Target, the pentacotripeptide-repeat region of a PRORP domain-containing protein from Papaver somniferum: MSARGIPANAITYGSLIHGFGQCGQWGEAQRYFDEMVDKGISPTVVIYNMQIDTLSKEGKIRKAGELFEEMMKLGKEPDIATYNSMIDGYCKNSRLDDALQLCKKMKRKGLKLANVTYSTLVDGLCRAGRVTTARSLLIEMQSIGVSPDIVTYVPC

Starting design, a 69-residue minibinder: SPEERREMERLLEQAAEEIQRAVRSGASREEIRRIYDANLRRLAPFGESGILPKSAMEGLLPLVLAEQQ

Predicted complex (target, then binder):
Amino acid sequence: MSARGIPANAITYGSLIHGFGQCGQWGEAQRYFDEMVDKGISPTVVIYNMQIDTLSKEGKIRKAGELFEEMMKLGKEPDIATYNSMIDGYCKNSRLDDALQLCKKMKRKGLKLANVTYSTLVDGLCRAGRVTTARSLLIEMQSIGVSPDIVTYVPC
Amino acid sequence: SPEERREMERLLEQAAEEIQRAVRSGASREEIRRIYDANLRRLAPFGESGILPKSAMEGLLPLVLAEQQ
């Protein structure tokens, strides 16, 4: 029985991208990502997510957004992890409107935000003085059965 | 060195292939763990020299399992 799967060389690149990204060697992670693309080895959604997460943690949120658009153009559909990484990155880089746009897009696709993503959004909005928007998200969390923790309630 | 990096990459790919074959053949968690540990030992010198980031091996199994989705 023949299985179609990720080639071992793509797994190798993903492993190195993850490892270097986790230890803060962002340049090395980027180099391996570029090398796999240059060699015609197509990154999977999981590998795109790893690199998007790495770029977001590095604070290069504009590049993470470019990679997000690139993966969609190449037919690699963003998943829950992709959106959560981008939303978290936008919040931490004071790009709250971009985070809210992605939240809206994620919901239009029928994907559910995680508790931690809602908490990050609410906290960022409250710190920015956007209390009405934060309150709307808290109501939404409750309406879809996502229980806010006590920390989520307090900032507002 | 370039030679050390190529050897590390070769061994890492070998590890990925070995784990992938085990998962596809329905190997037990115990058997997959043994394969993982054997490859961790083979790659240990590259971790000590800094050529292989320590968490690279931690990513191997999740990447292989994501294929099974």

The site comprised a largely helical target surface, including Ile11, Leu16, Gly19, Phe20, Tyr32 and Val46, and loop residues such as Ile6 and Thr44. The binder faced it with helices 1 and 3. All structures and changes in binding came from computation, with none measured. Each candidate carried substitutions in the binder and was compared with the parent, the best design up to that point.

With the starting design as the baseline, Leu12Lys sharply lowered predicted affinity. Leu12, in helix 1, had rested against the target's Thr12 and Leu16, and the candidate could not be placed reliably on the target. A charged amine was probably a poor replacement for leucine in this largely nonpolar contact.

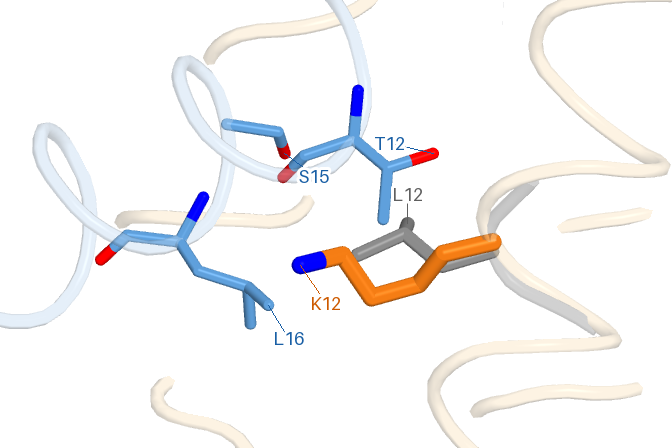
Leu12Lys laid onto the parent's pose near target Thr12, Ser15 and Leu16, with the old side chain gray, the new one orange and target residues blue. The close-ups each come from a single predicted structure, whose polar contacts are dashed; the text goes by what most predictions agree on, which may be fewer bonds.

In the model, Gln20His with Glu67Lys appeared to leave the binder far worse at binding. Gln20 in helix 1 had hydrogen-bonded to the backbone of target Ile6, while Glu67 in helix 3 lay against target Gly5 and Ile6. Neither replacement kept a stable contact, suggesting a weaker hold on this loop, although their effects could not be separated.

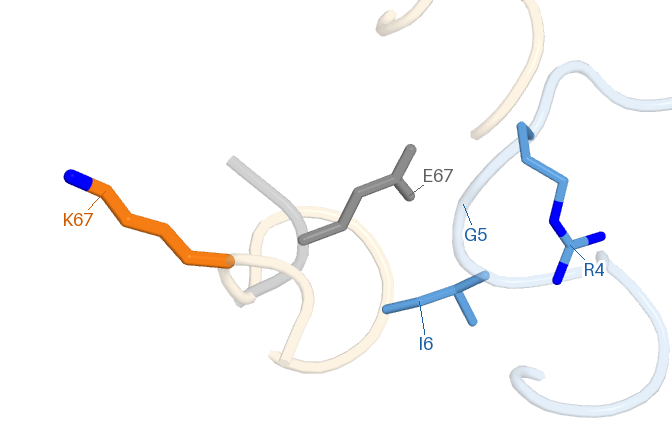
Glu67Lys beside target Arg4, Gly5 and Ile6.

The computed verdict on Glu13Tyr with Ala56Tyr was greatly reduced binding. Glu13 in helix 1 had contacted target Ala8 and Asn9 and made a backbone hydrogen bond with Thr12. Ala56 in helix 3 had made one with target Ser15. No dependable binding arrangement emerged, and either aromatic ring may have crowded these close approaches.

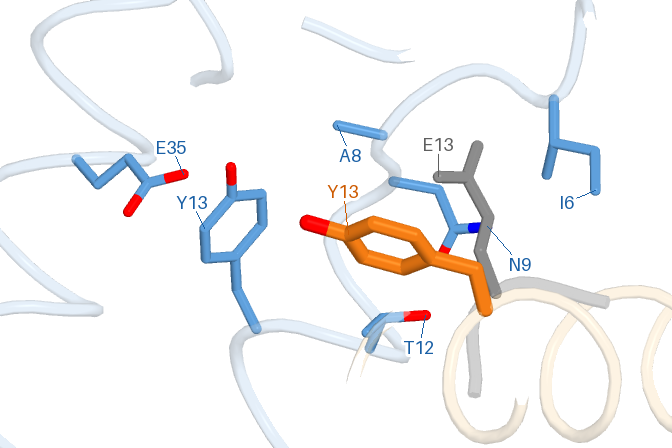
Glu13Tyr among target residues including Ala8, Asn9 and Thr12.

Relative to the parent, Glu17Val with Ala56Tyr also lowered predicted affinity steeply. Glu17 in helix 1 had touched target Ala8, and the candidate's position on the target was uncertain. Tyr56 was common to this candidate and the previous one, which made its bulk a likely cause, but it was never tested alone.

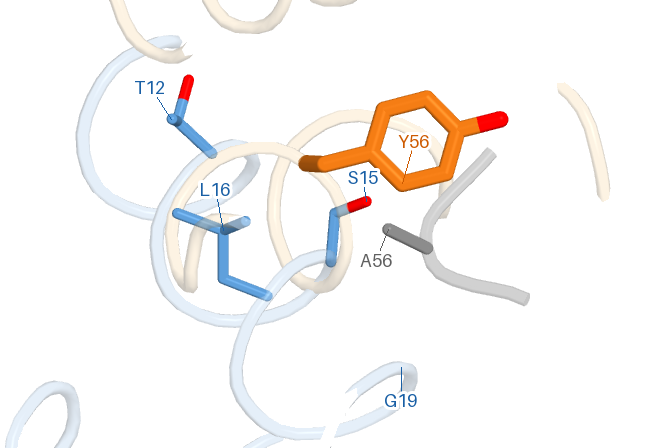
Ala56Tyr laid onto the parent's pose near target Ser15, Leu16 and Gly19.

Met8Leu appeared to leave the modelled binder no better or worse at binding. Like methionine, leucine at this helix 1 position reached target Leu16. Elsewhere, the binder gained contacts with target Gly19, Phe20 and Cys23, while its Leu12 and Glu13 lost those with Thr12 and Asn9, respectively. The similarly sized hydrophobic residue seemed an adequate substitute, but the parent was retained.

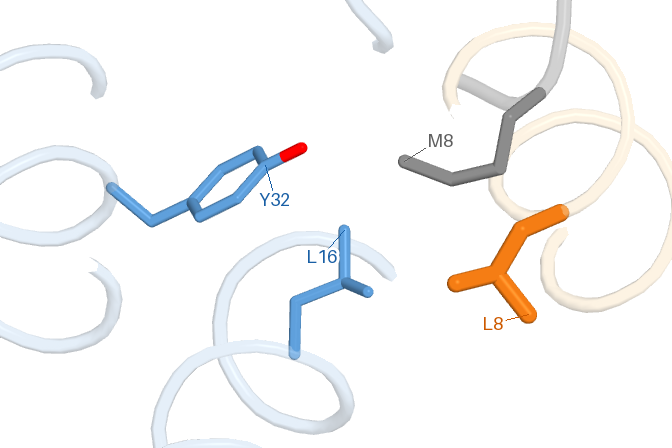
Met8Leu beside target Leu16 and Tyr32.

The prediction for Met57His was a large reduction in binding. Met57 in helix 3 had only grazed target Ser15, yet the candidate had no reliable bound arrangement. So slight a contact did not explain the loss; methionine may instead have supported the binder's own fold.

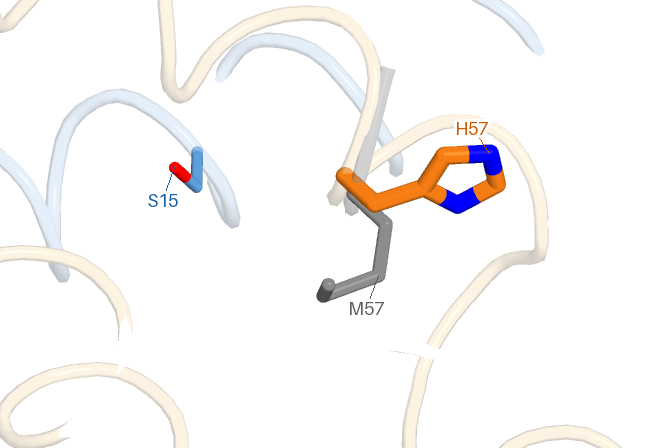
Met57His beside target Ser15.

Glu67Tyr kept predicted affinity at about the parent's level. Whereas glutamate had touched target Gly5 and Ile6, tyrosine lay against Ile6, Ile11 and Thr44 and hydrogen-bonded to Thr44. Its ring and hydroxyl seemed compatible with this mixed surface, but the new contacts brought no clear benefit and the substitution was not kept.

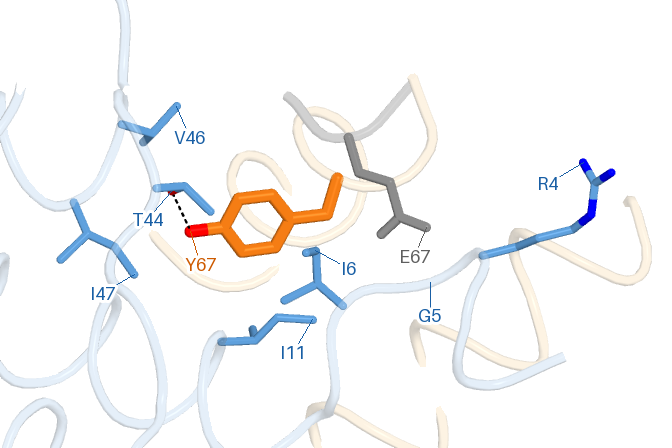
Glu67Tyr among target residues including Gly5, Ile6, Ile11 and Thr44.

In the model, Met8Val left the binder worse at binding. Valine scarcely reached target Leu16, which both methionine and leucine had contacted, and small gains and losses occurred elsewhere. Position 8 therefore seemed to need a longer hydrophobic side chain, although valine's weaker preference for helices may also have mattered.

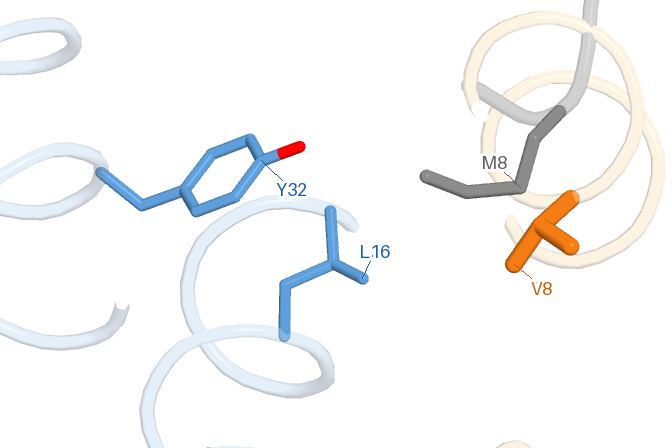
Met8Val beside target Leu16 and Tyr32.

The computed verdict on Ala56Leu was improved binding. Leucine preserved the backbone hydrogen bond with target Ser15 and added contacts with Leu16 and Gly19. It plausibly filled space that alanine had left open, since glycine lets a neighboring side chain approach its helix closely. The binder's Met8 shifted from target Leu16 to Phe20, which its Arg5 now also touched. This candidate became the parent.

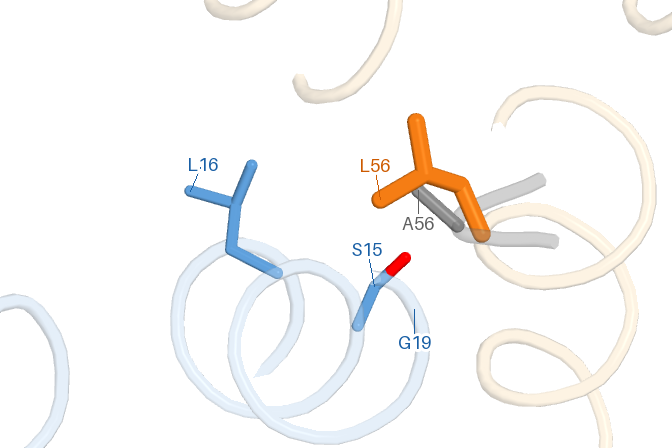
Ala56Leu beside target Ser15, Leu16 and Gly19.

Against the new parent, Arg24Lys with Leu56Glu markedly lowered predicted affinity, and no trustworthy complex was obtained. Arg24 in helix 1 had made no lasting target contact, whereas Leu56 had covered target Leu16 and Gly19. A carboxylate on this nonpolar patch was the likelier cause, though the pairing left that unproven.

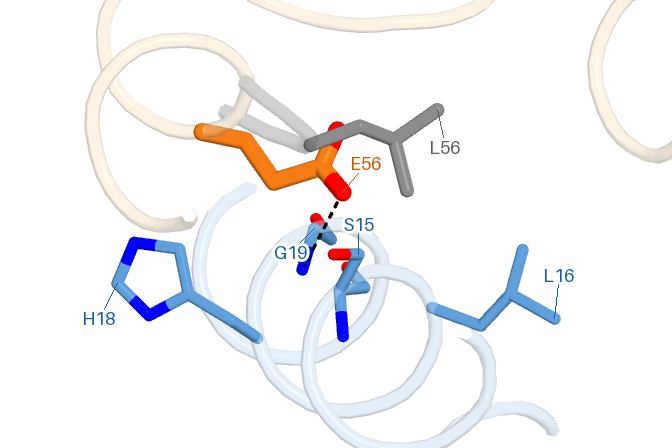
Leu56Glu beside target Ser15, Leu16, His18 and Gly19.

Leu12Trp with Ser55Gln appeared to make the modelled binder much worse at binding. Leu12 had fitted against target Thr12, Ser15 and Leu16, and Ser55 in helix 3 against target Gly19. The candidate could not be positioned with confidence. Both replacements were larger, and either may have held the binder away from the target helix.

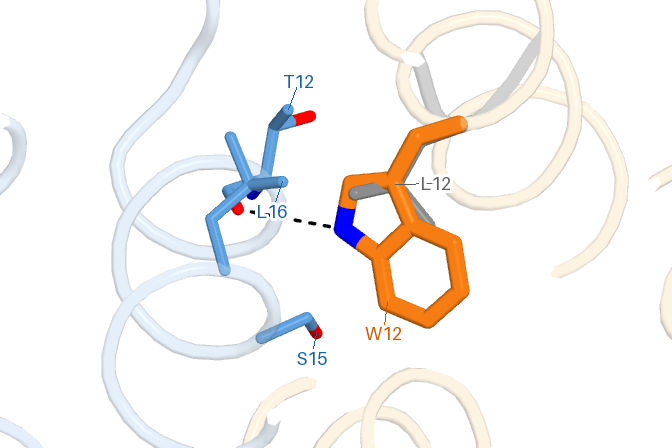
Leu12Trp beside target Thr12, Ser15 and Leu16.

For Glu9Asp with Leu63Gln, the prediction was reduced binding. Glu9 in helix 1 had hydrogen-bonded to target Tyr32, a bond the shorter aspartate lost. Leu63 in helix 3 had nestled among target Ile11, Gly14, Ser15, Val46, Ile47 and Met50. Glutamine gained a hydrogen bond to the Ile11 backbone but gave up Ser15, Val46 and Ile47. Lost reach at position 9, lost hydrophobic contact at position 63, or both could have been responsible.

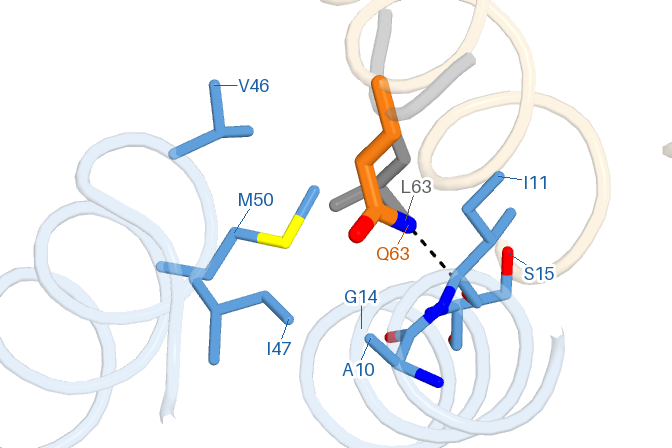
Leu63Gln among target residues including Ile11, Gly14, Val46, Ile47 and Met50.

Glu58Trp with Glu67His lowered predicted affinity from the parent's baseline. In helix 3, Trp58 merely brushed target His18, as Glu58 had done. His67 reached target Ile11, whereas Glu67 had no persistent contact in this parent. These contacts did not account for the decline.

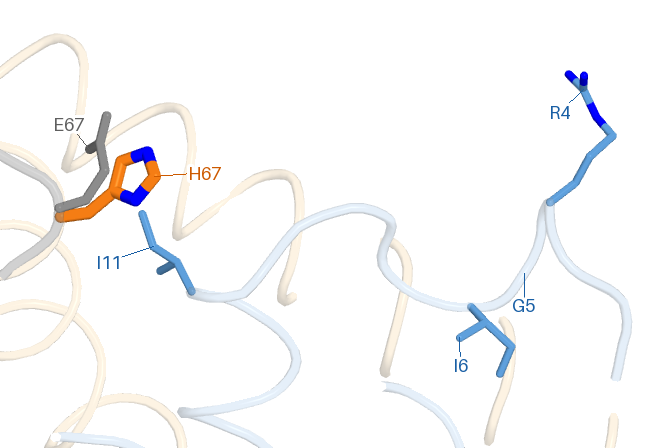
Glu67His beside target Arg4, Gly5, Ile6 and Ile11.

In the model, Leu60Val with Ala66Glu, both in helix 3, left the binder better at binding. Ala66 had touched only target Val46. Glu66 also reached Ile6 and Thr44, and hydrogen-bonded to Thr44 and the backbone of Val45 and Val46. Those two residues begin a target helix, where free backbone amides suit a carboxylate.

Val60 only skimmed target Ile11 and Ser15, where Leu60 had rested against Ser15, and the binder's Leu56 and Leu63 also lost their interactions with that serine. The glutamate's bonds offered a plausible explanation for the gain, but neither substitution was tested alone. Both were carried into the new parent.

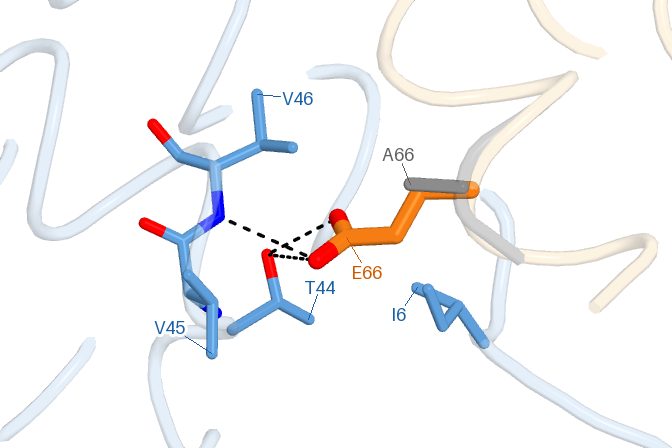
Ala66Glu beside target Ile6, Thr44, Val45 and Val46.

The computed verdict on Gly59Leu with Val64Trp was severely reduced binding. In helix 3, Gly59 had lain just within reach of target Ser15, His18 and Met50, and Val64 had contacted target Ile11. The candidate lacked a credible placement on the target, possibly because one or both larger side chains had no room.

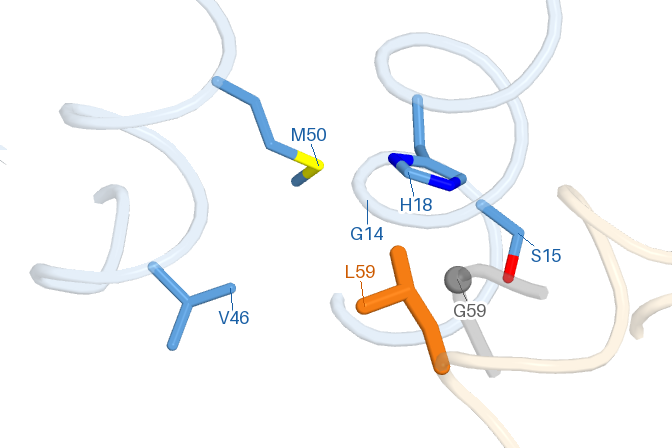
Gly59Leu among target residues including Ser15, His18 and Met50.

Compared with the parent, Leu52Ile with Glu58Phe greatly lowered predicted affinity and left the bound arrangement unresolved. Leu52 in helix 3 had lain against target Gly19, Phe20 and Cys23, and Glu58 in this parent hydrogen-bonded to target His18. Phenylalanine could not supply that side-chain bond, and isoleucine's branching near the backbone may have altered the fit. Their contributions were not separated.

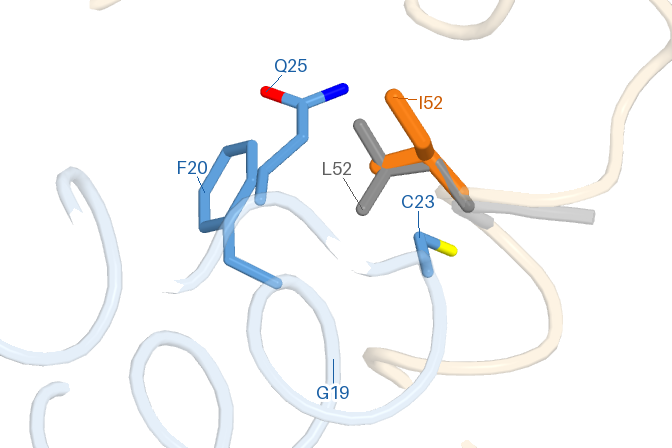
Leu52Ile beside target Gly19, Phe20, Cys23 and Gln25.

The best design overall carried Ala56Leu, Leu60Val and Ala66Glu. It had a confidently modelled interface and was predicted to bind far better than the starting design.

Final design: SPEERREMERLLEQAAEEIQRAVRSGASREEIRRIYDANLRRLAPFGESGILPKSLMEGVLPLVLEEQQ

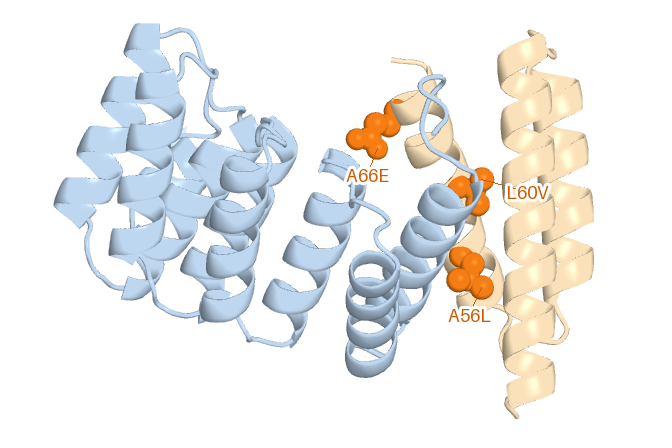
The final complex, with the target pale blue, the binder pale orange and side chains that differ from the start as orange spheres.

The predictions favored a binder with medium-sized hydrophobic side chains along the target helix running from Ile11 to Cys23. The binder's Leu12 and Leu56 covered target Leu16, its Leu52 and Met8 met Phe20, and its Leu63 and Val64 met Ile11, with Leu63 also reaching Val46, Ile47 and Met50. Single substitutions supported leucine over alanine at position 56, leucine over lysine at 12, methionine or leucine over valine at 8, and methionine over histidine at 57.

Around this core, the favored design placed polar groups within reach of specific partners, although the evidence came from paired substitutions. Its Glu66 engaged target Thr44 and the adjoining helix backbone, its Glu9 bonded to Tyr32, its Gln20 to the Ile6 backbone and its Glu58 to His18. The binder's untested Arg5 also formed a salt bridge with target Glu28. The predictions argued against charged or polar residues in the hydrophobic contacts and, more tentatively, against added bulk at positions 55 and 59 or large aromatic rings at 12, 56 and 64.